Student: The target is the bacterial cold shock-like protein CspA: MVTIDQEKKRCYGQVKWFSDGKGFGFITPDEGHEDLFVHFSEIASQDNGFRTLKEGSRVSFEIGESPKGKQALKIEIEETA
The starting minibinder is: MKKPLKFSDAQIDRAEAILEEQFGNAFDIFLAANGLTRGSKRTARTNRVIRDFIEGMAEMSPEFYEQAQAIANE

Folding the sequences together gives this model.
């Protein structure tokens, strides 16, 4: 079963915290899940070339599940706070 | 005046154990994104990666900051 191809569901949430200098943070999803880990490499490339999030911004993402836990994948900024 | 978080190699080992207990999911993912696993060889790069995560978690969680501060003060 190819989960990425079959479960390409977008979820929404808000950026809880993100550090530009350390390259990681957390997103609080709108429904049902604990906060999700974000690595900067999963943030969609922005026009300025940086991959950052502002606290409080609304984002869309896919939930990546693994034995290590859940993280936000393919993150796109929907509205900047 | 608060002292900056600074860790010896032994203190990093203790902080890593606490991270595994409280933030193991996020810690494992962050390590993997940096090409590392738990128990990777101790190098300046490995210690820097772990320290970056510790400092970020301390910024996000005041409770973790207190724990990390206690380790740093040993």
């Amino acid at each position: 079963m190819v989960t990425i191809d079959q479960e390409k569901k977008r979820c929404y949430g808000q950026v809880k915290w993100f550090s530009d200098g350390k390259g990681f943070g957390f997103i609080t999803p709108d429904e049902g899940h604990e906060d999700l880990f974000v690595h900067f490499s999963e943030i969609a490339s922005q026009d300025n070339g940086f991959r950052t999030l502002k606290e409080g911004s609304r984002v869309s993402f896919e939930i990546g599940e693994s034995p290590k836990g859940k993280q936000a994948l393919k993150i796109e900024i929907e509205e900047t706070a | 005046m608060k002292k900056p978080l600074k860790f010896s190699d032994a203190q990093i080992d203790r902080a890593e154990a606490i991270l595994e207990e409280q933030f193991g999911n996020a810690f494992d993912i962050f390590l993997a994104a940096n090409g590392l696993t738990r128990g990777s060889k101790r190098t300046a790069r490995t210690n820097r990666v772990i320290r970056d995560f510790i400092e970020g978690m301390a910024e996000m969680s005041p409770e973790f900051y207190e724990q990390a501060q206690a380790i740093a003060n040993e």

Tutor: Every structure and effect here comes from a computed prediction of the interface, not from measurement.

Student: What happens in the first trial, with binder mutations N25L, D28S, F30L and G56A?

Tutor: The variant ranks worse. In the parent, N25 and D28 lie against the target's K68 loop, and F30 meets target F24, F37 and H39. Leucine may cover those rings less well, but the variant has no reliable placement to show this.

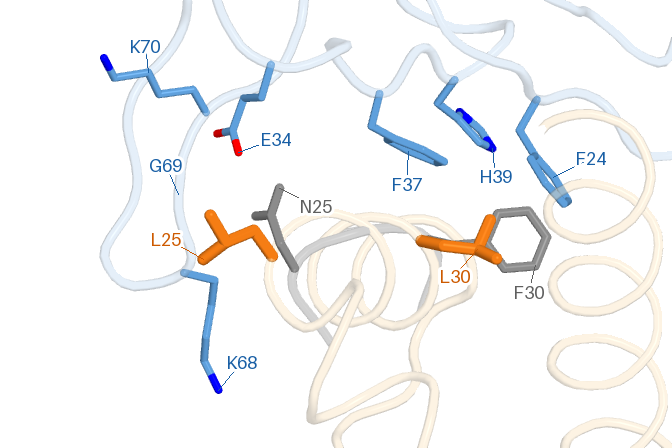
N25L and F30L near target F24, F37, H39 and K68, with old side chains gray, new ones orange and target residues blue. The close-ups each come from a single predicted structure, whose polar contacts are dashed; only those that persist from model to model count as bonds in the text.

Student: What about I29L, F53M, E55R and E59L?

Tutor: Predicted binding is far weaker. The parent's I29, F53 and E59 touch target F37, F24 and W17 respectively, while its E55 forms a salt bridge with target K22. Arginine could repel that lysine, though the new contacts are unknown and no single mutation can be blamed.

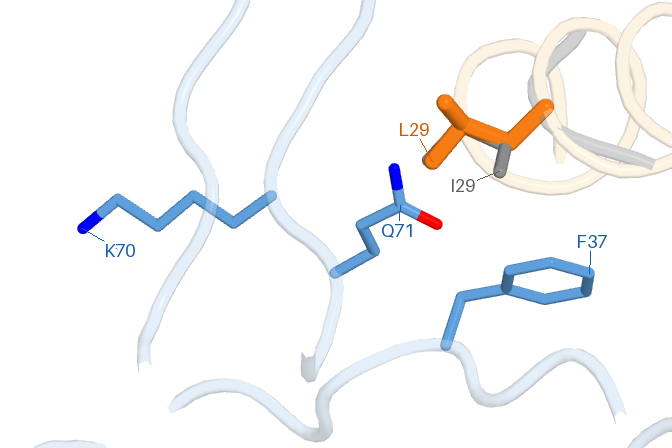
I29L beside target F37, K70 and Q71.

Student: And I29H, F30M, D52E and G56I?

Tutor: The calculation strongly disfavors them and leaves the binding geometry uncertain. Binder I29 and F30 both cover target F37, where a more polar histidine may fit poorly. Binder G56 only grazes target W17, K22 and F24, but there may be little room for isoleucine.

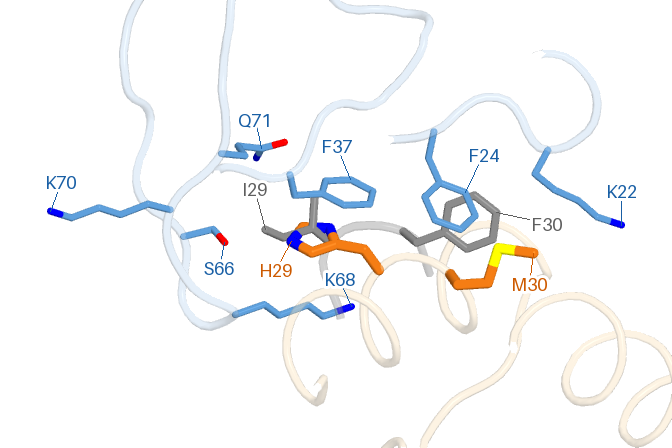
I29H and F30M near target F24, F37 and Q71.

Student: What does F53L do alone?

Tutor: It ranks far worse. Binder F53, in helix 2, rests against target F24, and with leucine no convincing complex emerges. Both side chains are hydrophobic, so the ring's size or flat face probably matters.

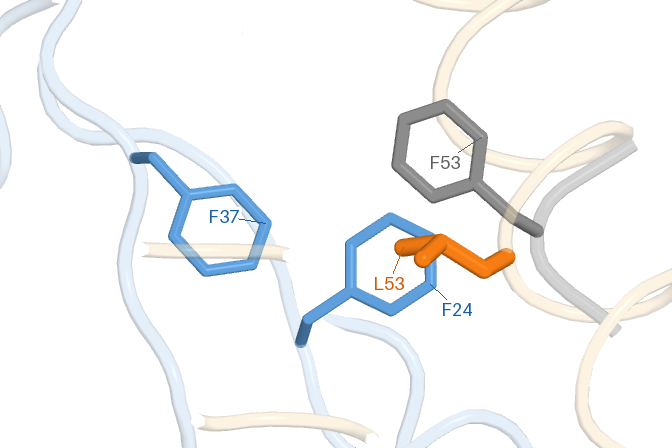
F53L beside target F24 and F37.

Student: How does N25Y fare?

Tutor: The ranking hardly moves, so the parent stays. Tyrosine keeps asparagine's contacts with target K68 and G69 and also reaches F37, but the extra contact brings no evident gain.

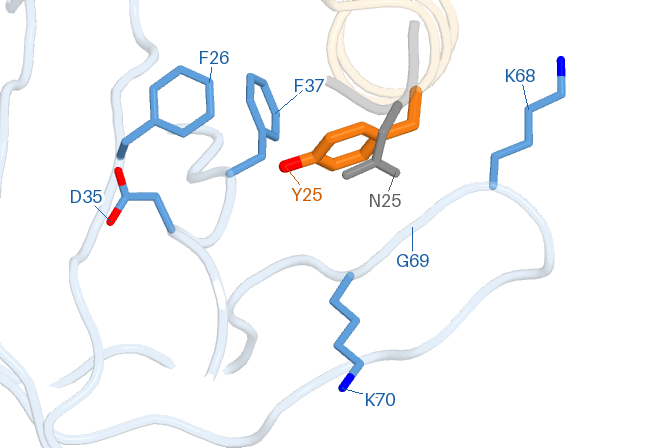
N25Y near target F37, K68 and G69.

Student: What about A26L, I29L and F53W?

Tutor: Predicted binding is about the same, and none is kept. Binder W53 holds target F24 and adds F37, suggesting that a larger ring is tolerated. Binder L29 stays on target F37 and trades Q71 for K68 and G69. However, binder L26 only brushes target F26 and F37, where alanine sits snugly, and binder N25 loses target G69. Gains and losses may cancel.

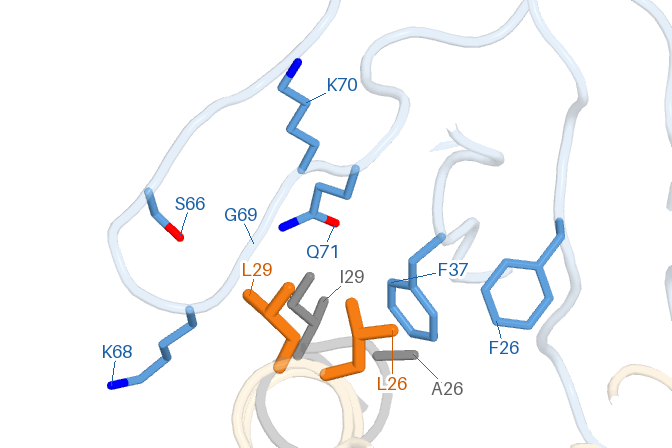
I29L and A26L near target F26, F37, K68 and G69.

Student: And D28L, F30W and E55R?

Tutor: These are predicted to weaken binding greatly, with no dependable pose. The parent's acidic D28 and E55 sit by target K68 and K22 respectively, so charge complementarity may suffer. Tryptophan might also crowd the site that binder F30 fills.

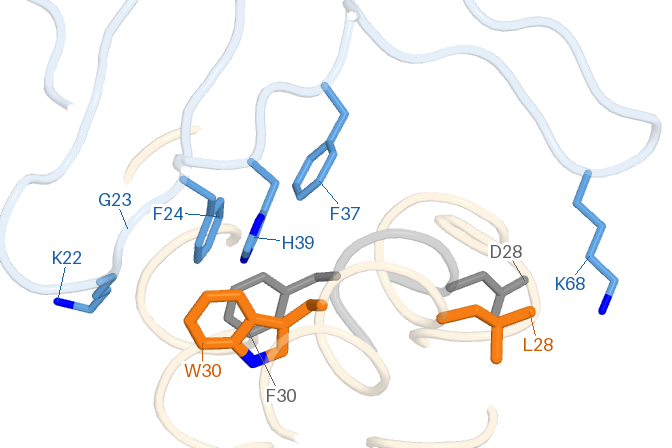
F30W and D28L near target F24, F37, H39 and K68.

Student: What does I29L do by itself?

Tutor: It ranks better and gives the new parent. Leucine retains isoleucine's contacts with target F37 and Q71 and adds K68 and G69, although binder A26 loses target F37. Branching farther from the backbone may help it span strand and loop. Its earlier companions apparently mask this benefit.

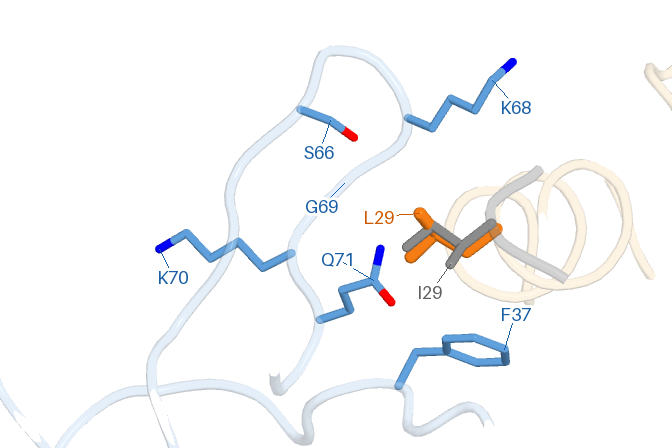
I29L among target F37, K68, G69 and Q71.

Student: How about A26S, L29A, G56A and M60S?

Tutor: That combination ranks far worse and cannot be placed with confidence. Alanine lacks the reach of binder L29, and serines replace A26 and M60, which both touch target F26, with M60 also on target W17. Lost nonpolar surface is a plausible cause.

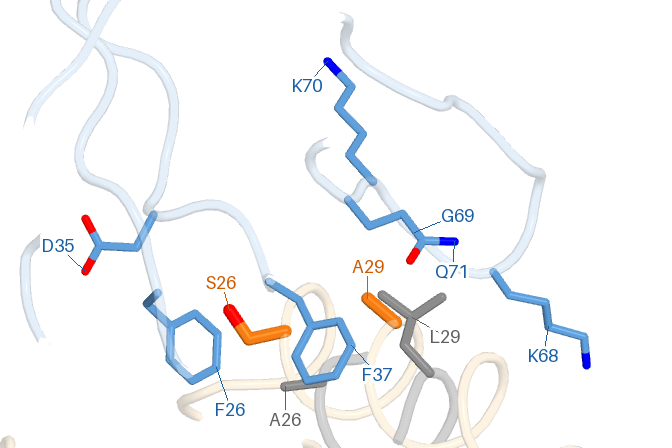
L29A and A26S near target F26, F37, K68 and Q71.

Student: And A26L, F30I, M57F and E59D?

Tutor: They are heavily disfavored by the calculation. Binder F30 loses its ring, while flexible M57, which lies across target F24 and F26, becomes a stiffer phenylalanine. Either could spoil the fit, but the new arrangement is too uncertain to tell.

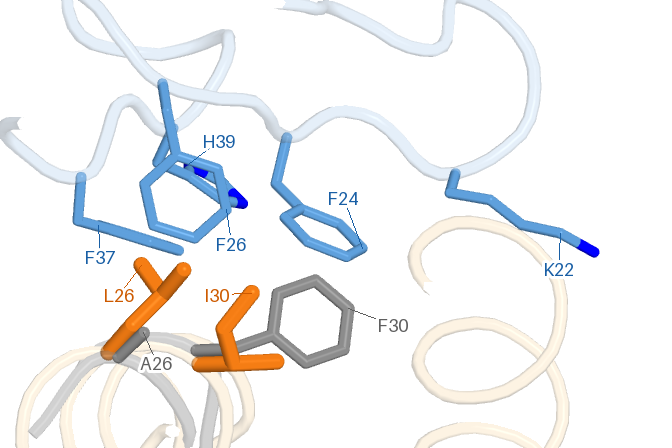
F30I and A26L laid onto the parent's pose, near target F24, F26, F37 and H39.

Student: What comes of A26T, D52I, F53L and E59F?

Tutor: Predicted binding is much weaker, without a trustworthy pose. The parent's D52 and E59 touch target K22 and W17 respectively, and both turn hydrophobic. Yet F53L is damaging alone in its earlier trial, so this says little about the other mutations.

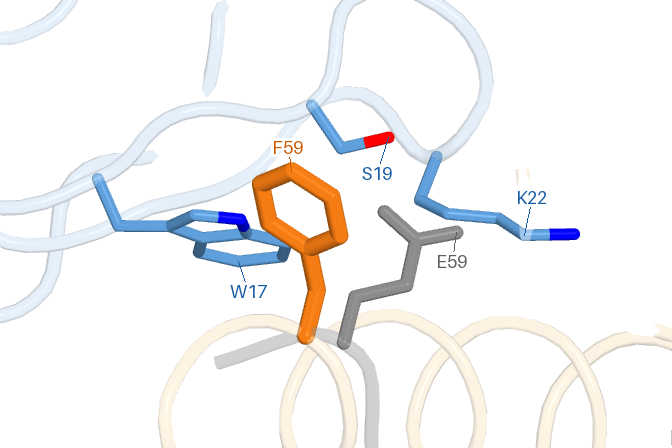
E59F laid onto the parent's pose, near target W17, S19 and K22.

Student: What about M1P, N25S and S61D?

Tutor: The calculation favors them, and all three carry forward. Where binder N25 simply leans on target K68 and G69, serine forms a hydrogen bond to the K68 backbone. That may anchor helix 1 to the loop. Binder positions 1 and 61 make no lasting target contact, though they could still contribute.

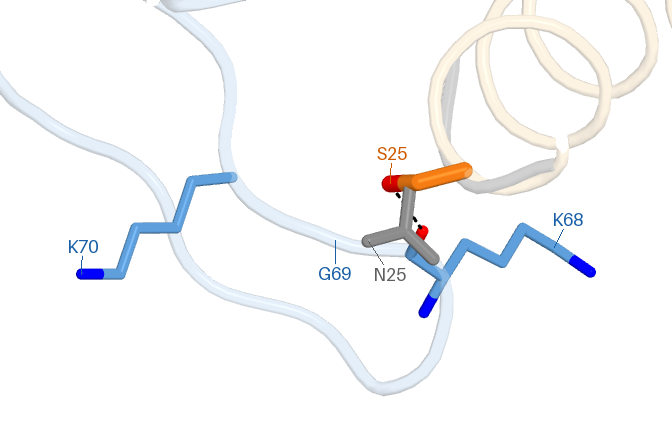
N25S beside target K68, G69 and K70.

Student: How do F30A, A33S and M60W fare?

Tutor: They rank far worse, and the complex is poorly defined. Alanine removes the ring that meets target F24, F37 and H39, a likely cost. Serine also adds polarity beside target H39, and tryptophan may be too bulky against target W17 and F26.

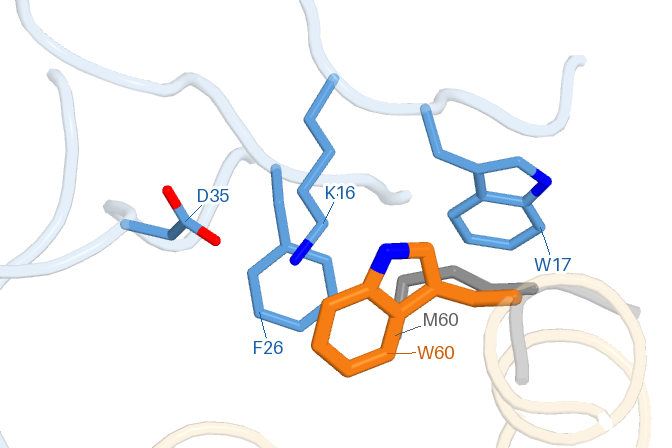
M60W laid onto the parent's pose, near target W17 and F26.

Student: And K3I, F23Y, M57I and M60H?

Tutor: This set is predicted to strengthen binding and joins the parent. Binder Y23 reaches target F26, whereas F23 has no stable contact. Binder I57 keeps target F24 and F26 and adds W17, while binder H60 keeps W17 but gives up F26. Binder position 3 stays out of contact.

Elsewhere, binder A26 regains target F37, D52 forms a salt bridge with target K22, and E59 leaves target W17. Better coverage of the aromatic surface may explain the gain, but no mutation is isolated.

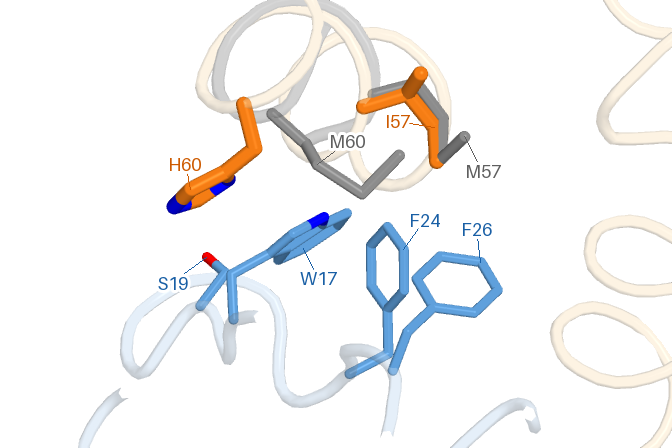
M57I and M60H near target W17, F24 and F26.

Student: What happens with L5Y, Y65R and Q67R?

Tutor: The ranking is essentially unchanged, so they are dropped. None of these positions steadily touches the target before or after. Binder D52 and E55 both lose their salt bridges to target K22, which suggests that those pairings matter little here.

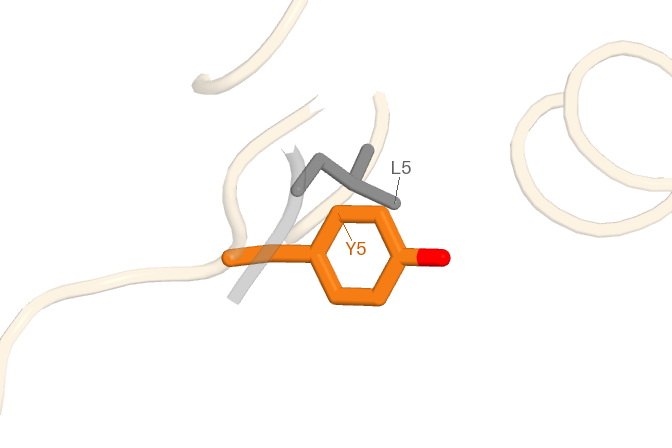
L5Y, with the old binder laid onto the new pose and no target residue close enough to draw.

Student: And I12L, E20A, G39E and Q69E?

Tutor: Predicted binding is stronger, and all four are kept. Neither the old nor the new residues make sustained contact with the target, so the contacts do not explain this result.

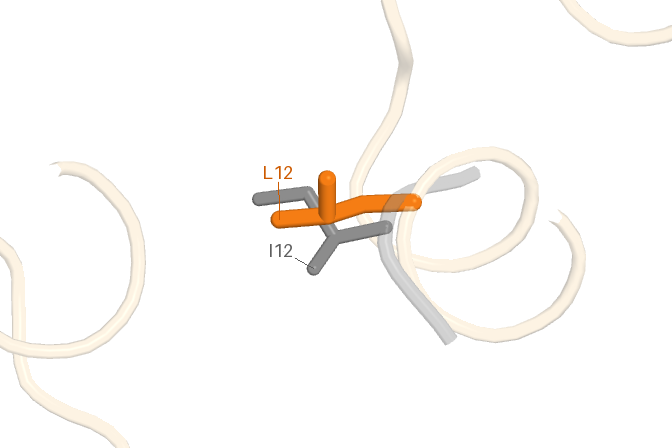
I12L, with no target residue close enough to draw.

Student: Which design ranks best overall?

Tutor: The one from that trial, which ranks far better than the start and has a confidently predicted interface. It carries M1P, K3I, I12L, E20A, F23Y, N25S, I29L, G39E, M57I, M60H, S61D and Q69E.

Its sequence is: PKIPLKFSDAQLDRAEAILAEQYGSAFDLFLAANGLTRESKRTARTNRVIRDFIEGIAEHDPEFYEQAEAIANE

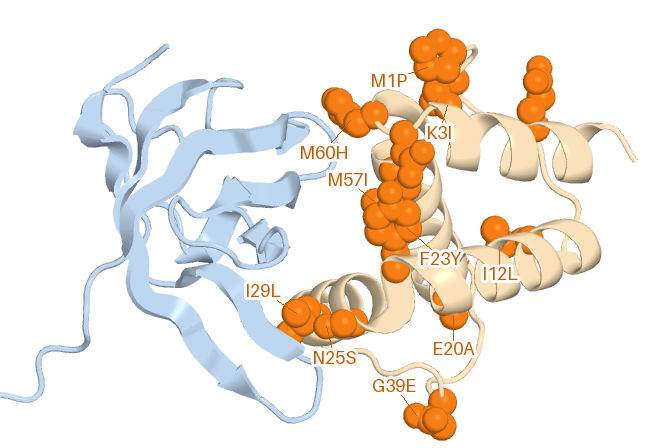
The final complex, with the target pale blue, the binder pale orange and side chains that differ from the start as orange spheres.

Student: So what does this target want from a binder?

Tutor: The predictions favor close, largely hydrophobic coverage of the rings on the target's strands: W17, F24, F26, F37 and H39. The clearest evidence, from single mutations, supports leucine at binder position 29, spanning target F37 and the K68 loop, and an aromatic residue at 53, against target F24. Phenylalanine at binder position 30 also looks important, since every variant replacing it ranks worse, though always with other mutations present.

Favored combinations put binder Y23 on target F26, I57 across target W17, F24 and F26, and H60 on target W17. At the edge, binder S25 offers a hydrogen bond to the target's K68 backbone. Alanines at binder positions 26 and 33 appear to suit the close approach, while acidic D52 and E55 complement target K22, although their salt bridges seem dispensable.

The predictions argue against replacing binder F53 with leucine and, less directly, against changing F30, shrinking L29 or enlarging G56. Extra bulk or an added contact does not by itself improve predicted binding, so each side chain's shape seems to matter as much as its hydrophobicity.